Designing a minibinder against a Solanum germin-like protein

This site on a germin-like protein from Solanum presents aromatic and aliphatic side chains on strands, bordered by loops bearing prolines and polar groups. The chemical problem is to cover that uneven, greasy surface without leaving polar atoms buried and unpaired.

Target sequence: MLTTYRAQHSGISLVQIDYAPYGLNPPHTHPRGTEVLTVLEGTLYVGFVLSNPGPNMKNKLFTKILHPGDVFVFPIGLIHFQFNVGKTKAVAFLWT

Starting binder, 64 residues with three helices: EATLEEREEAAREFFKALGNEKAAPEYLKALKKPKDSPEDRRKIAEAFIKAIKKSNPDFDIEFV

Backbone model:
């Protein structure tokens, strides 16, 4: 279960996301910009798929385990997910 | 803010991109189940992980 809080000023958007224990933010896309995620609390497993890398190149899944203070970048237009792997709430900020 | 329909489409494209489009229906069935308890959410997550592993066998994730 996800809960989001938004703030925006001067074209910069900041979203706080609370992830319930074992909460999955399933695969989705954001067509309008690179997103930067930082973890404040808990442990998040995140990833994206690099698709259409060129002729005859295979798609690739990139993942990482993020702890408080870690930062991860979701490239524009790529399908991505976030997953709370813990039994307690996780909290992250997302800049776009 | 993505709708359920948008999430389902993205999941199909996600698994298609991984070379495992046939895994999406099983995951999508799990995704429609209740998410009221940690146990419910863990089952959905396990279905997601299982689907990824079918085309990415080295994919390993540990619950904490």
């Amino acid at each position: 279960m996800l809960t989001t809080y938004r703030a925006q000023h001067s074209g910069i958007s900041l979203v706080q996301i609370d992830y319930a224990p074992y909460g999955l933010n399933p695969p989705h896309t954001h067509p309008r910009g690179t997103e930067v995620l930082t973890v404040l609390e808990g442990t998040l497993y995140v990833g994206f798929v690099l698709s259409n890398p060129g002729p005859n190149m295979k798609n690739k899944l990139f993942t990482k385990i993020l702890h408080p203070g870690d930062v991860f970048v979701f490239p524009i237009g790529l399908i991505h997910f976030q997953f709370n792997v813990g039994k307690t709430k996780a909290v992250a900020f997302l800049w776009t | 803010e993505a709708t359920l329909e948008e999430r389902e489409e993205a999941a199909r494209e996600f698994f298609k991109a991984l070379g495992n489009e046939k895994a999406a229906p099983e995951y999508l069935k799990a995704l429609k189940k209740p998410k009221d308890s940690p146990e419910d959410r863990r089952k959905i997550a396990e279905a997601f992980i299982k689907a990824i592993k079918k085309s990415n066998p080295d994919f390993d994730i540990e619950f904490v």

All structures and effects here were computed, and none has been confirmed by experiment. Each round mutated the best design so far and was compared with it.

1. p.Phe48Tyr added a hydroxyl to a helix 3 ring that rested on target Leu24, Pro27 and Phe81. The predicted effect was strongly negative. No reliable pose emerged, but this nonpolar patch may offer a hydroxyl no partner.

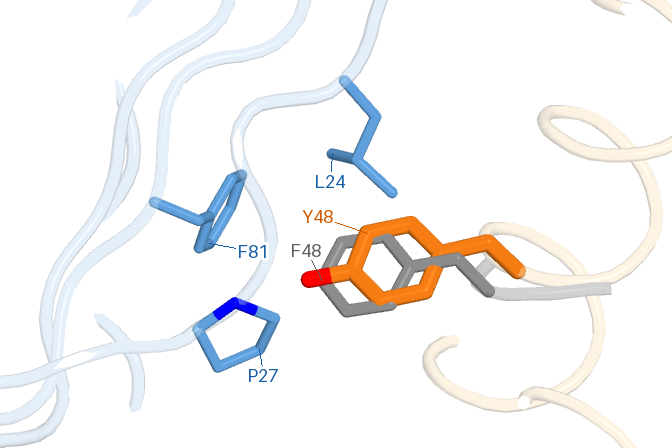
p.Phe48Tyr, with the old side chain gray, the new one orange, and target Leu24, Pro27 and Phe81 blue. Each close-up shows one of several predicted models, with close polar atoms joined by dashes; the text follows the consensus of the predictions, so the two can differ.

2. p.Arg41Ile replaced a helix 3 arginine that lay against target Ala20 and Tyr22 and hydrogen-bonded to the Pro21 backbone. It ranked worse. The pose was uncertain, though isoleucine's inability to make that bond is a plausible cause.

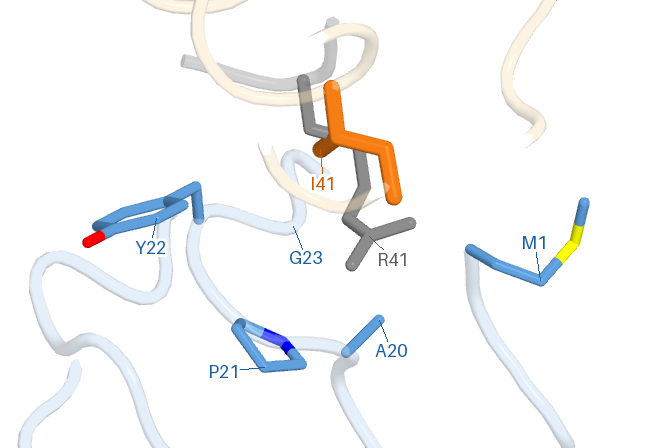
p.Arg41Ile beside target Ala20, Pro21 and Tyr22.

3. p.Phe63Leu/p.Val64Asp changed the binder's tail, where phenylalanine touched target Tyr22 and Phe83, and valine paired backbones with target Val85. The result was computed to be favorable, and both were kept. Binder Leu63 added target Val85 to the old contacts, while Asp64 retained the pairing, reached target Gly86 and Lys87, and bonded through its backbone to target Tyr22. Either mutation could be responsible.

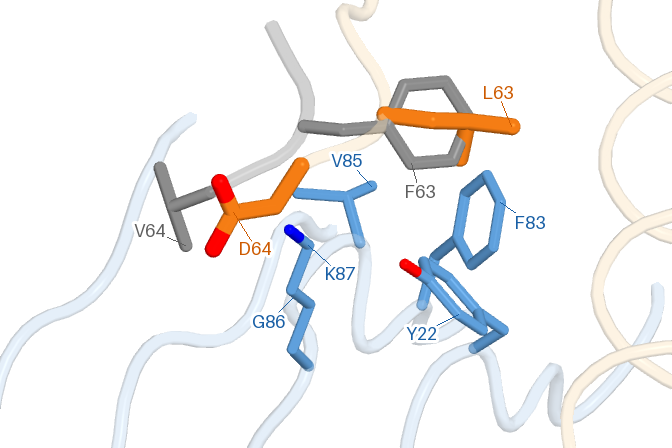
p.Phe63Leu/p.Val64Asp with target Tyr22, Phe83, Val85 and Lys87.

4. p.Phe14Met altered a helix 1 residue nestled among target Pro27, Val49, Leu61, Ile79 and Phe81. It ranked better and was carried forward. Methionine held all those partners except Leu61, which binder Ile52 picked up. A flexible nonpolar chain may fit here more easily than a rigid ring.

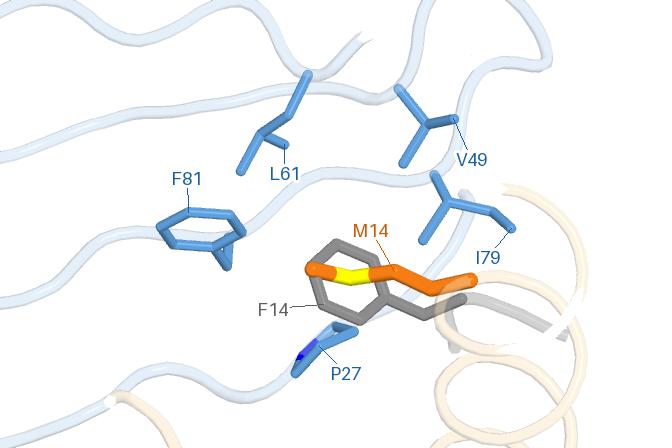
p.Phe14Met among target Pro27, Val49, Leu61, Ile79 and Phe81.

5. p.Ala17Asp/p.Arg42Tyr replaced an alanine whose backbone bonded to target Asn59 and an arginine hydrogen-bonded to target Tyr22. The predicted effect was neutral, so neither was kept. The aspartate only grazed the target and the tyrosine leaned on target Tyr22. New contacts, including binder Glu13 with target Ile79, perhaps offset the lost bonds.

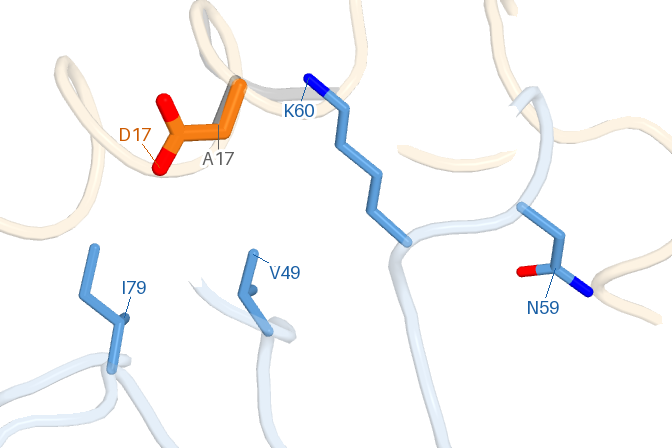
p.Ala17Asp near target Val49, Asn59, Lys60 and Ile79.

6. p.Arg7Gln/p.Met14Phe restored the ring beside target Val49 and Ile79 and replaced a helix 1 arginine bonded to target Asn25, His28 and the Pro26 backbone. The pair ranked worse. Glutamine made none of those hydrogen bonds, which probably hurt, although undoing round 4 could also explain the decline.

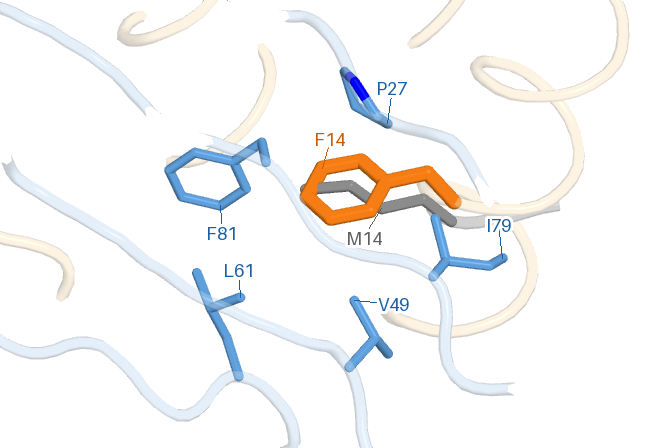
p.Met14Phe among target Pro27, Val49, Leu61, Ile79 and Phe81.

7. p.Ala11Val/p.Phe48Val enlarged a helix 1 alanine skimming target Pro27 and removed the ring covering target Leu24, Pro27, Phe81 and Phe83. This was computed to be highly unfavorable. The binder could not be placed with confidence. Valine may be too short to replace the ring, but neither mutation was isolated.

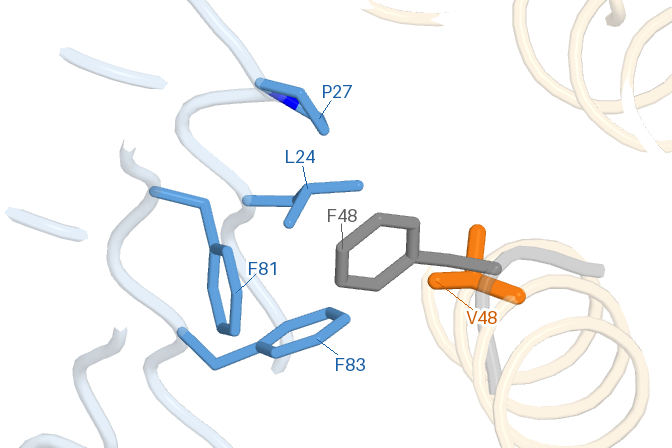
p.Phe48Val with target Leu24, Pro27, Phe81 and Phe83.

8. p.Phe48Val/p.Phe59Val removed that same ring along with a loop ring lying on target Tyr45, Leu61 and Thr63. The design ranked far worse. Binder Val48 scarcely reached the target, and Val59 kept only target Tyr45, suggesting that too much nonpolar surface was left uncovered.

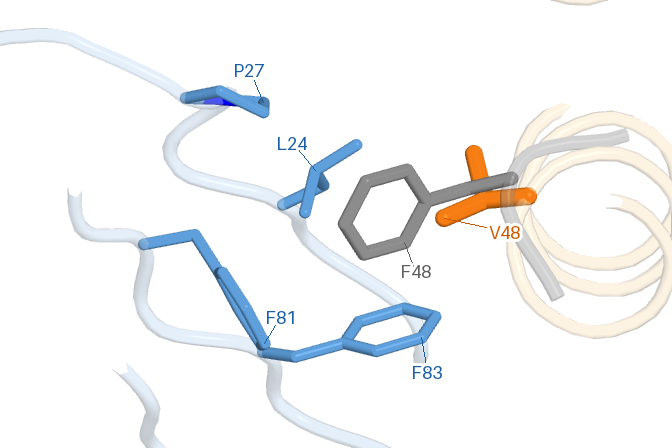
p.Phe48Val facing target Leu24, Pro27, Phe81 and Phe83.

9. p.Ala2Leu enlarged a residue near the binder's N terminus that brushed target His28. The predicted effect was negative. Leucine settled against that histidine, but binder Met14 lost target Phe81, so a gain at the edge may have disturbed the center.

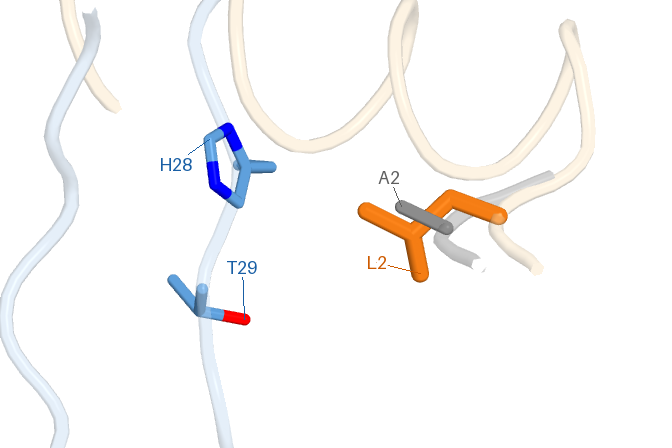
p.Ala2Leu beside target His28 and Thr29.

10. p.Ala10Met/p.Ala17Tyr enlarged helix 1 alanines touching target His28 and Asn59, respectively. Together they ranked worse. Methionine added target Pro27, Thr29 and Ile79, and tyrosine added target Ser51 and Ile79, while binder Leu31 lost target Pro26. The mostly richer contacts do not readily explain the result.

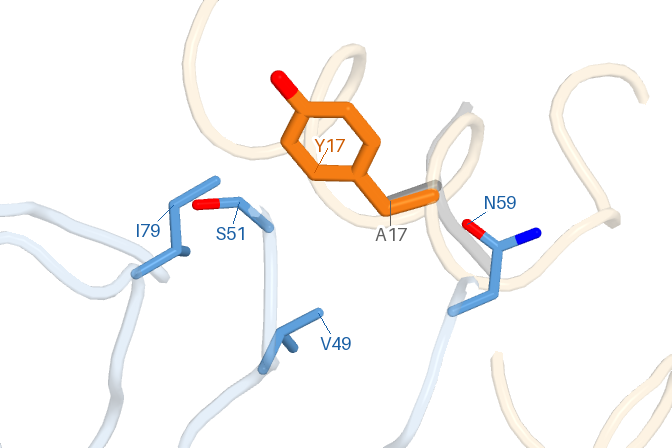
p.Ala17Tyr with target Val49, Ser51, Asn59 and Ile79.

11. p.Lys35Arg/p.Glu62Asp exchanged loop residues in glancing contact with target Met1 and Val85, respectively. The ranking hardly moved, and neither was adopted. Both replacements kept their charge and stayed peripheral, which probably explains the indifference.

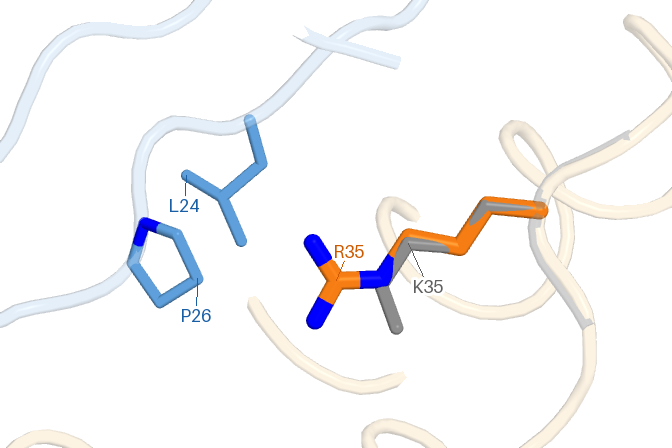
p.Lys35Arg near target Leu24 and Pro26.

12. p.Gly19Tyr/p.Phe59Tyr changed a loop glycine just reaching target Lys58 and the ring on target Tyr45, Leu61 and Thr63. The computed effect was negligible, leaving the best design so far unchanged. Binder Tyr19 met target Lys60, while Tyr59 bonded to the target backbone at Lys60 and Leu61 but left Tyr45 and Thr63. Gains and losses may have cancelled.

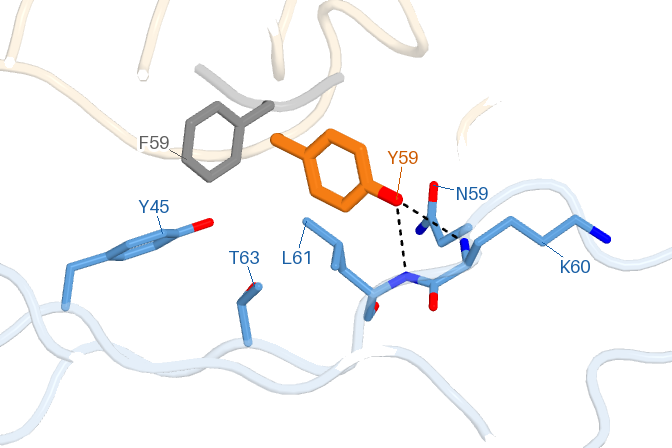
p.Phe59Tyr with target Tyr45, Asn59, Lys60, Leu61 and Thr63.

13. p.Glu1Phe/p.Tyr27Glu replaced a glutamate salt-bridged to target Arg6 and a helix 2 tyrosine grazing target Leu24, Pro26 and Pro27. The predicted effect was strongly negative. The phenylalanine found target Thr4 and Val15, and the new glutamate had no lasting partner. Rounds 11 and 12 lost the salt bridge without evident cost, so trading a ring for a charge near nonpolar surface may matter more.

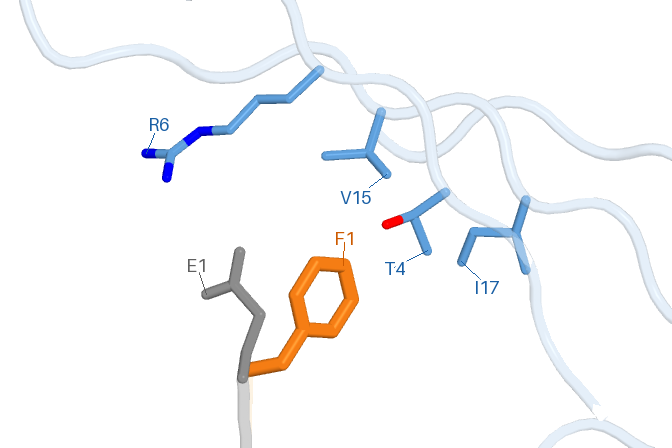
p.Glu1Phe near target Thr4, Arg6 and Val15.

14. p.Ile61Glu put a charge at a tail position resting on target Tyr45 and Val85. It ranked far worse. Glutamate made no stable contact, probably because a carboxylate prefers water to this hydrophobic patch.

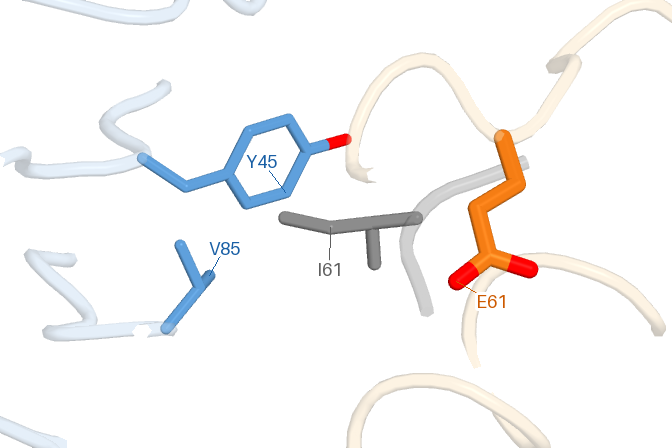
p.Ile61Glu beside target Tyr45 and Val85.

15. p.Ala45Gly/p.Ile61Leu trimmed a helix 3 alanine touching target Phe83 and reshaped the residue on target Tyr45 and Val85. The predicted effect was positive, and both were retained. Leucine kept those partners, glycine hardly reached the target, and binder Met14 gained target Leu61. The binder may have settled differently, but the credit cannot be divided.

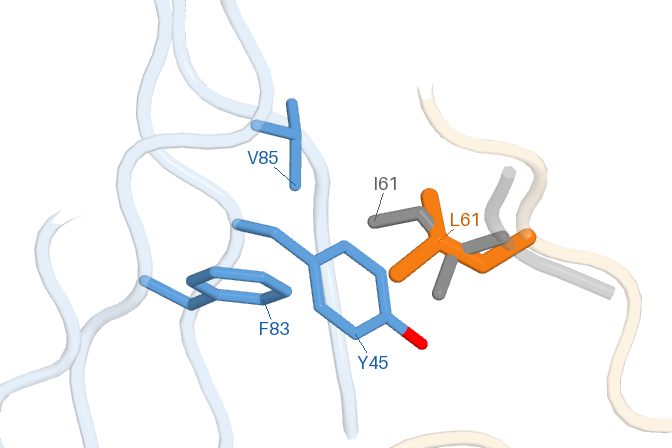
p.Ile61Leu with target Tyr45, Phe83 and Val85.

16. p.Gly45Ile/p.Phe48Leu redistributed bulk along helix 3, between the glycine near target Phe83 and the ring on target Leu24, Pro27 and Phe81. This was computed to be unfavorable. Isoleucine covered target Tyr22, Leu24 and Phe83, while leucine held target Pro27 and Phe83 but missed Phe81. The added packing apparently could not stand in for the ring.

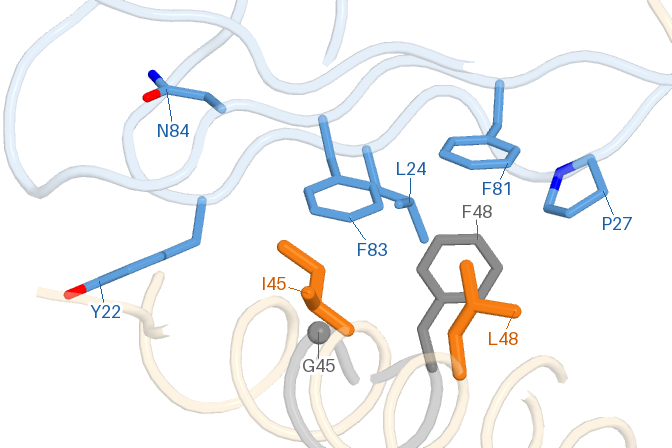
p.Gly45Ile/p.Phe48Leu with target Tyr22, Leu24, Pro27, Phe81 and Phe83.

17. p.Ala2Leu/p.Met14Gln changed the alanine near target His28 and the methionine among target Pro27, Val49, Leu61, Ile79 and Phe81. The combination ranked far worse. Glutamine lost target Leu61 and Phe81, and target His28 gained the leucine but lost binder Arg7. An amide probably suits this greasy cluster poorly, though p.Ala2Leu had already been unfavorable alone.

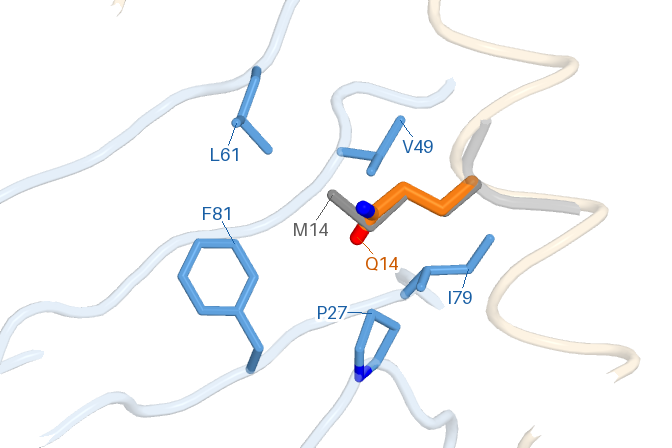
p.Met14Gln among target Pro27, Val49, Leu61, Ile79 and Phe81.

18. p.Ala2Leu/p.Tyr27Leu altered the same alanine by target His28 and the tyrosine skirting target Leu24, Pro26 and Pro27. A large negative effect was predicted. Binder Leu27 merely brushed target Leu24. Binder Leu2 again met target His28 as binder Arg7 let go, hinting at competition for the histidine.

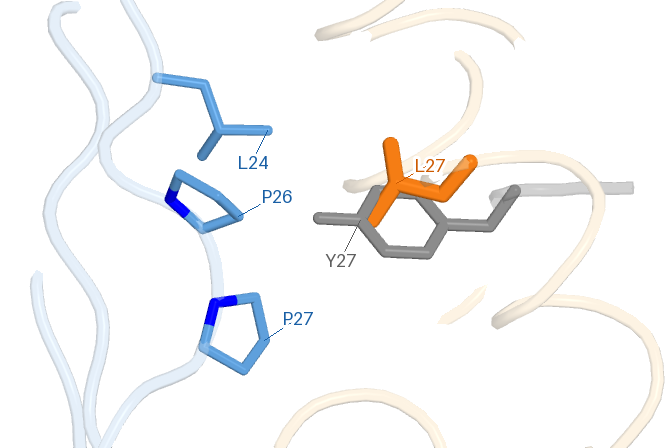
p.Tyr27Leu near target Leu24, Pro26 and Pro27.

19. p.Glu1Arg/p.Ala11Val changed a glutamate that by then had no regular partner and the alanine close to target Pro27. It ranked far worse. The new arginine stayed unengaged, and valine pressed on target Pro27 while binder Arg7 lost its bond to target His28. Extra bulk may have shifted helix 1, although the charge reversal could have contributed.

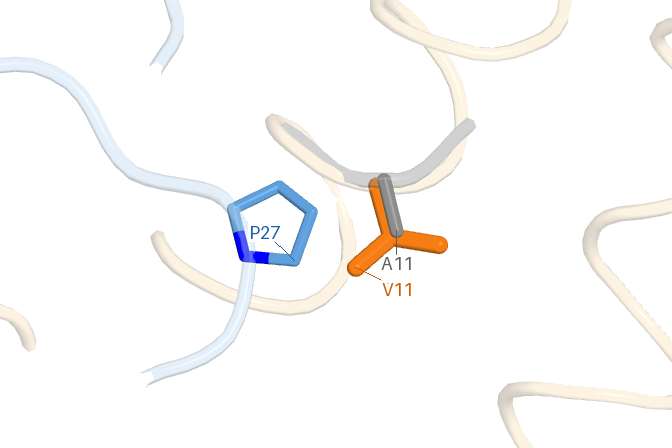
p.Ala11Val beside target Pro27.

The best design overall came from round 15 and carried p.Phe14Met/p.Ala45Gly/p.Ile61Leu/p.Phe63Leu/p.Val64Asp. It ranked far better than the start, with a confidently predicted interface.

Final sequence: EATLEEREEAAREMFKALGNEKAAPEYLKALKKPKDSPEDRRKIGEAFIKAIKKSNPDFDLELD

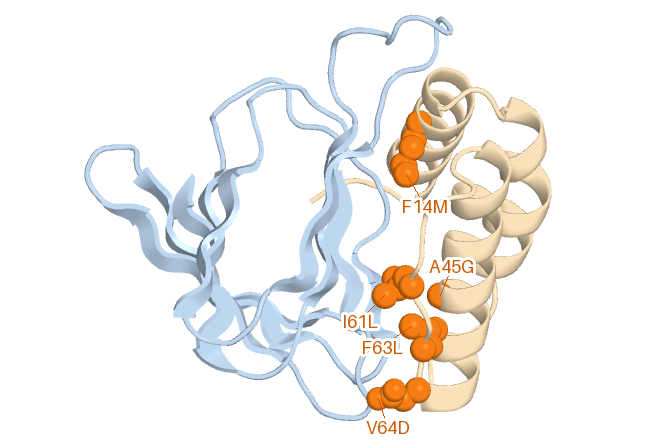
The final complex, with the target pale blue, the binder pale orange and side chains that differ from the start as orange spheres.

The predictions favor a nonpolar center, with binder Phe48 over target Leu24, Pro27 and Phe81, and a flexible methionine at binder position 14 in the cluster around target Val49 and Ile79. In the binder's tail, they favor aliphatic Leu61 and Leu63 across target Tyr45, Val85, Phe83 and Tyr22. At the rim, binder Arg41 and probably Arg7 supply useful hydrogen bonds, and binder position 59 appears to accept either phenylalanine or tyrosine. Binder Gly45 and Asp64 each arrived with one of the tail leucines, so the separate value of these four is unknown.

The predictions argue against a hydroxyl at binder position 48, an acid at 61 and leucine at 2. On the weaker evidence of paired mutations, they also discourage shrinking binder position 48, making 14 polar, replacing the tyrosine at 27, or adding bulk at 10 and 11.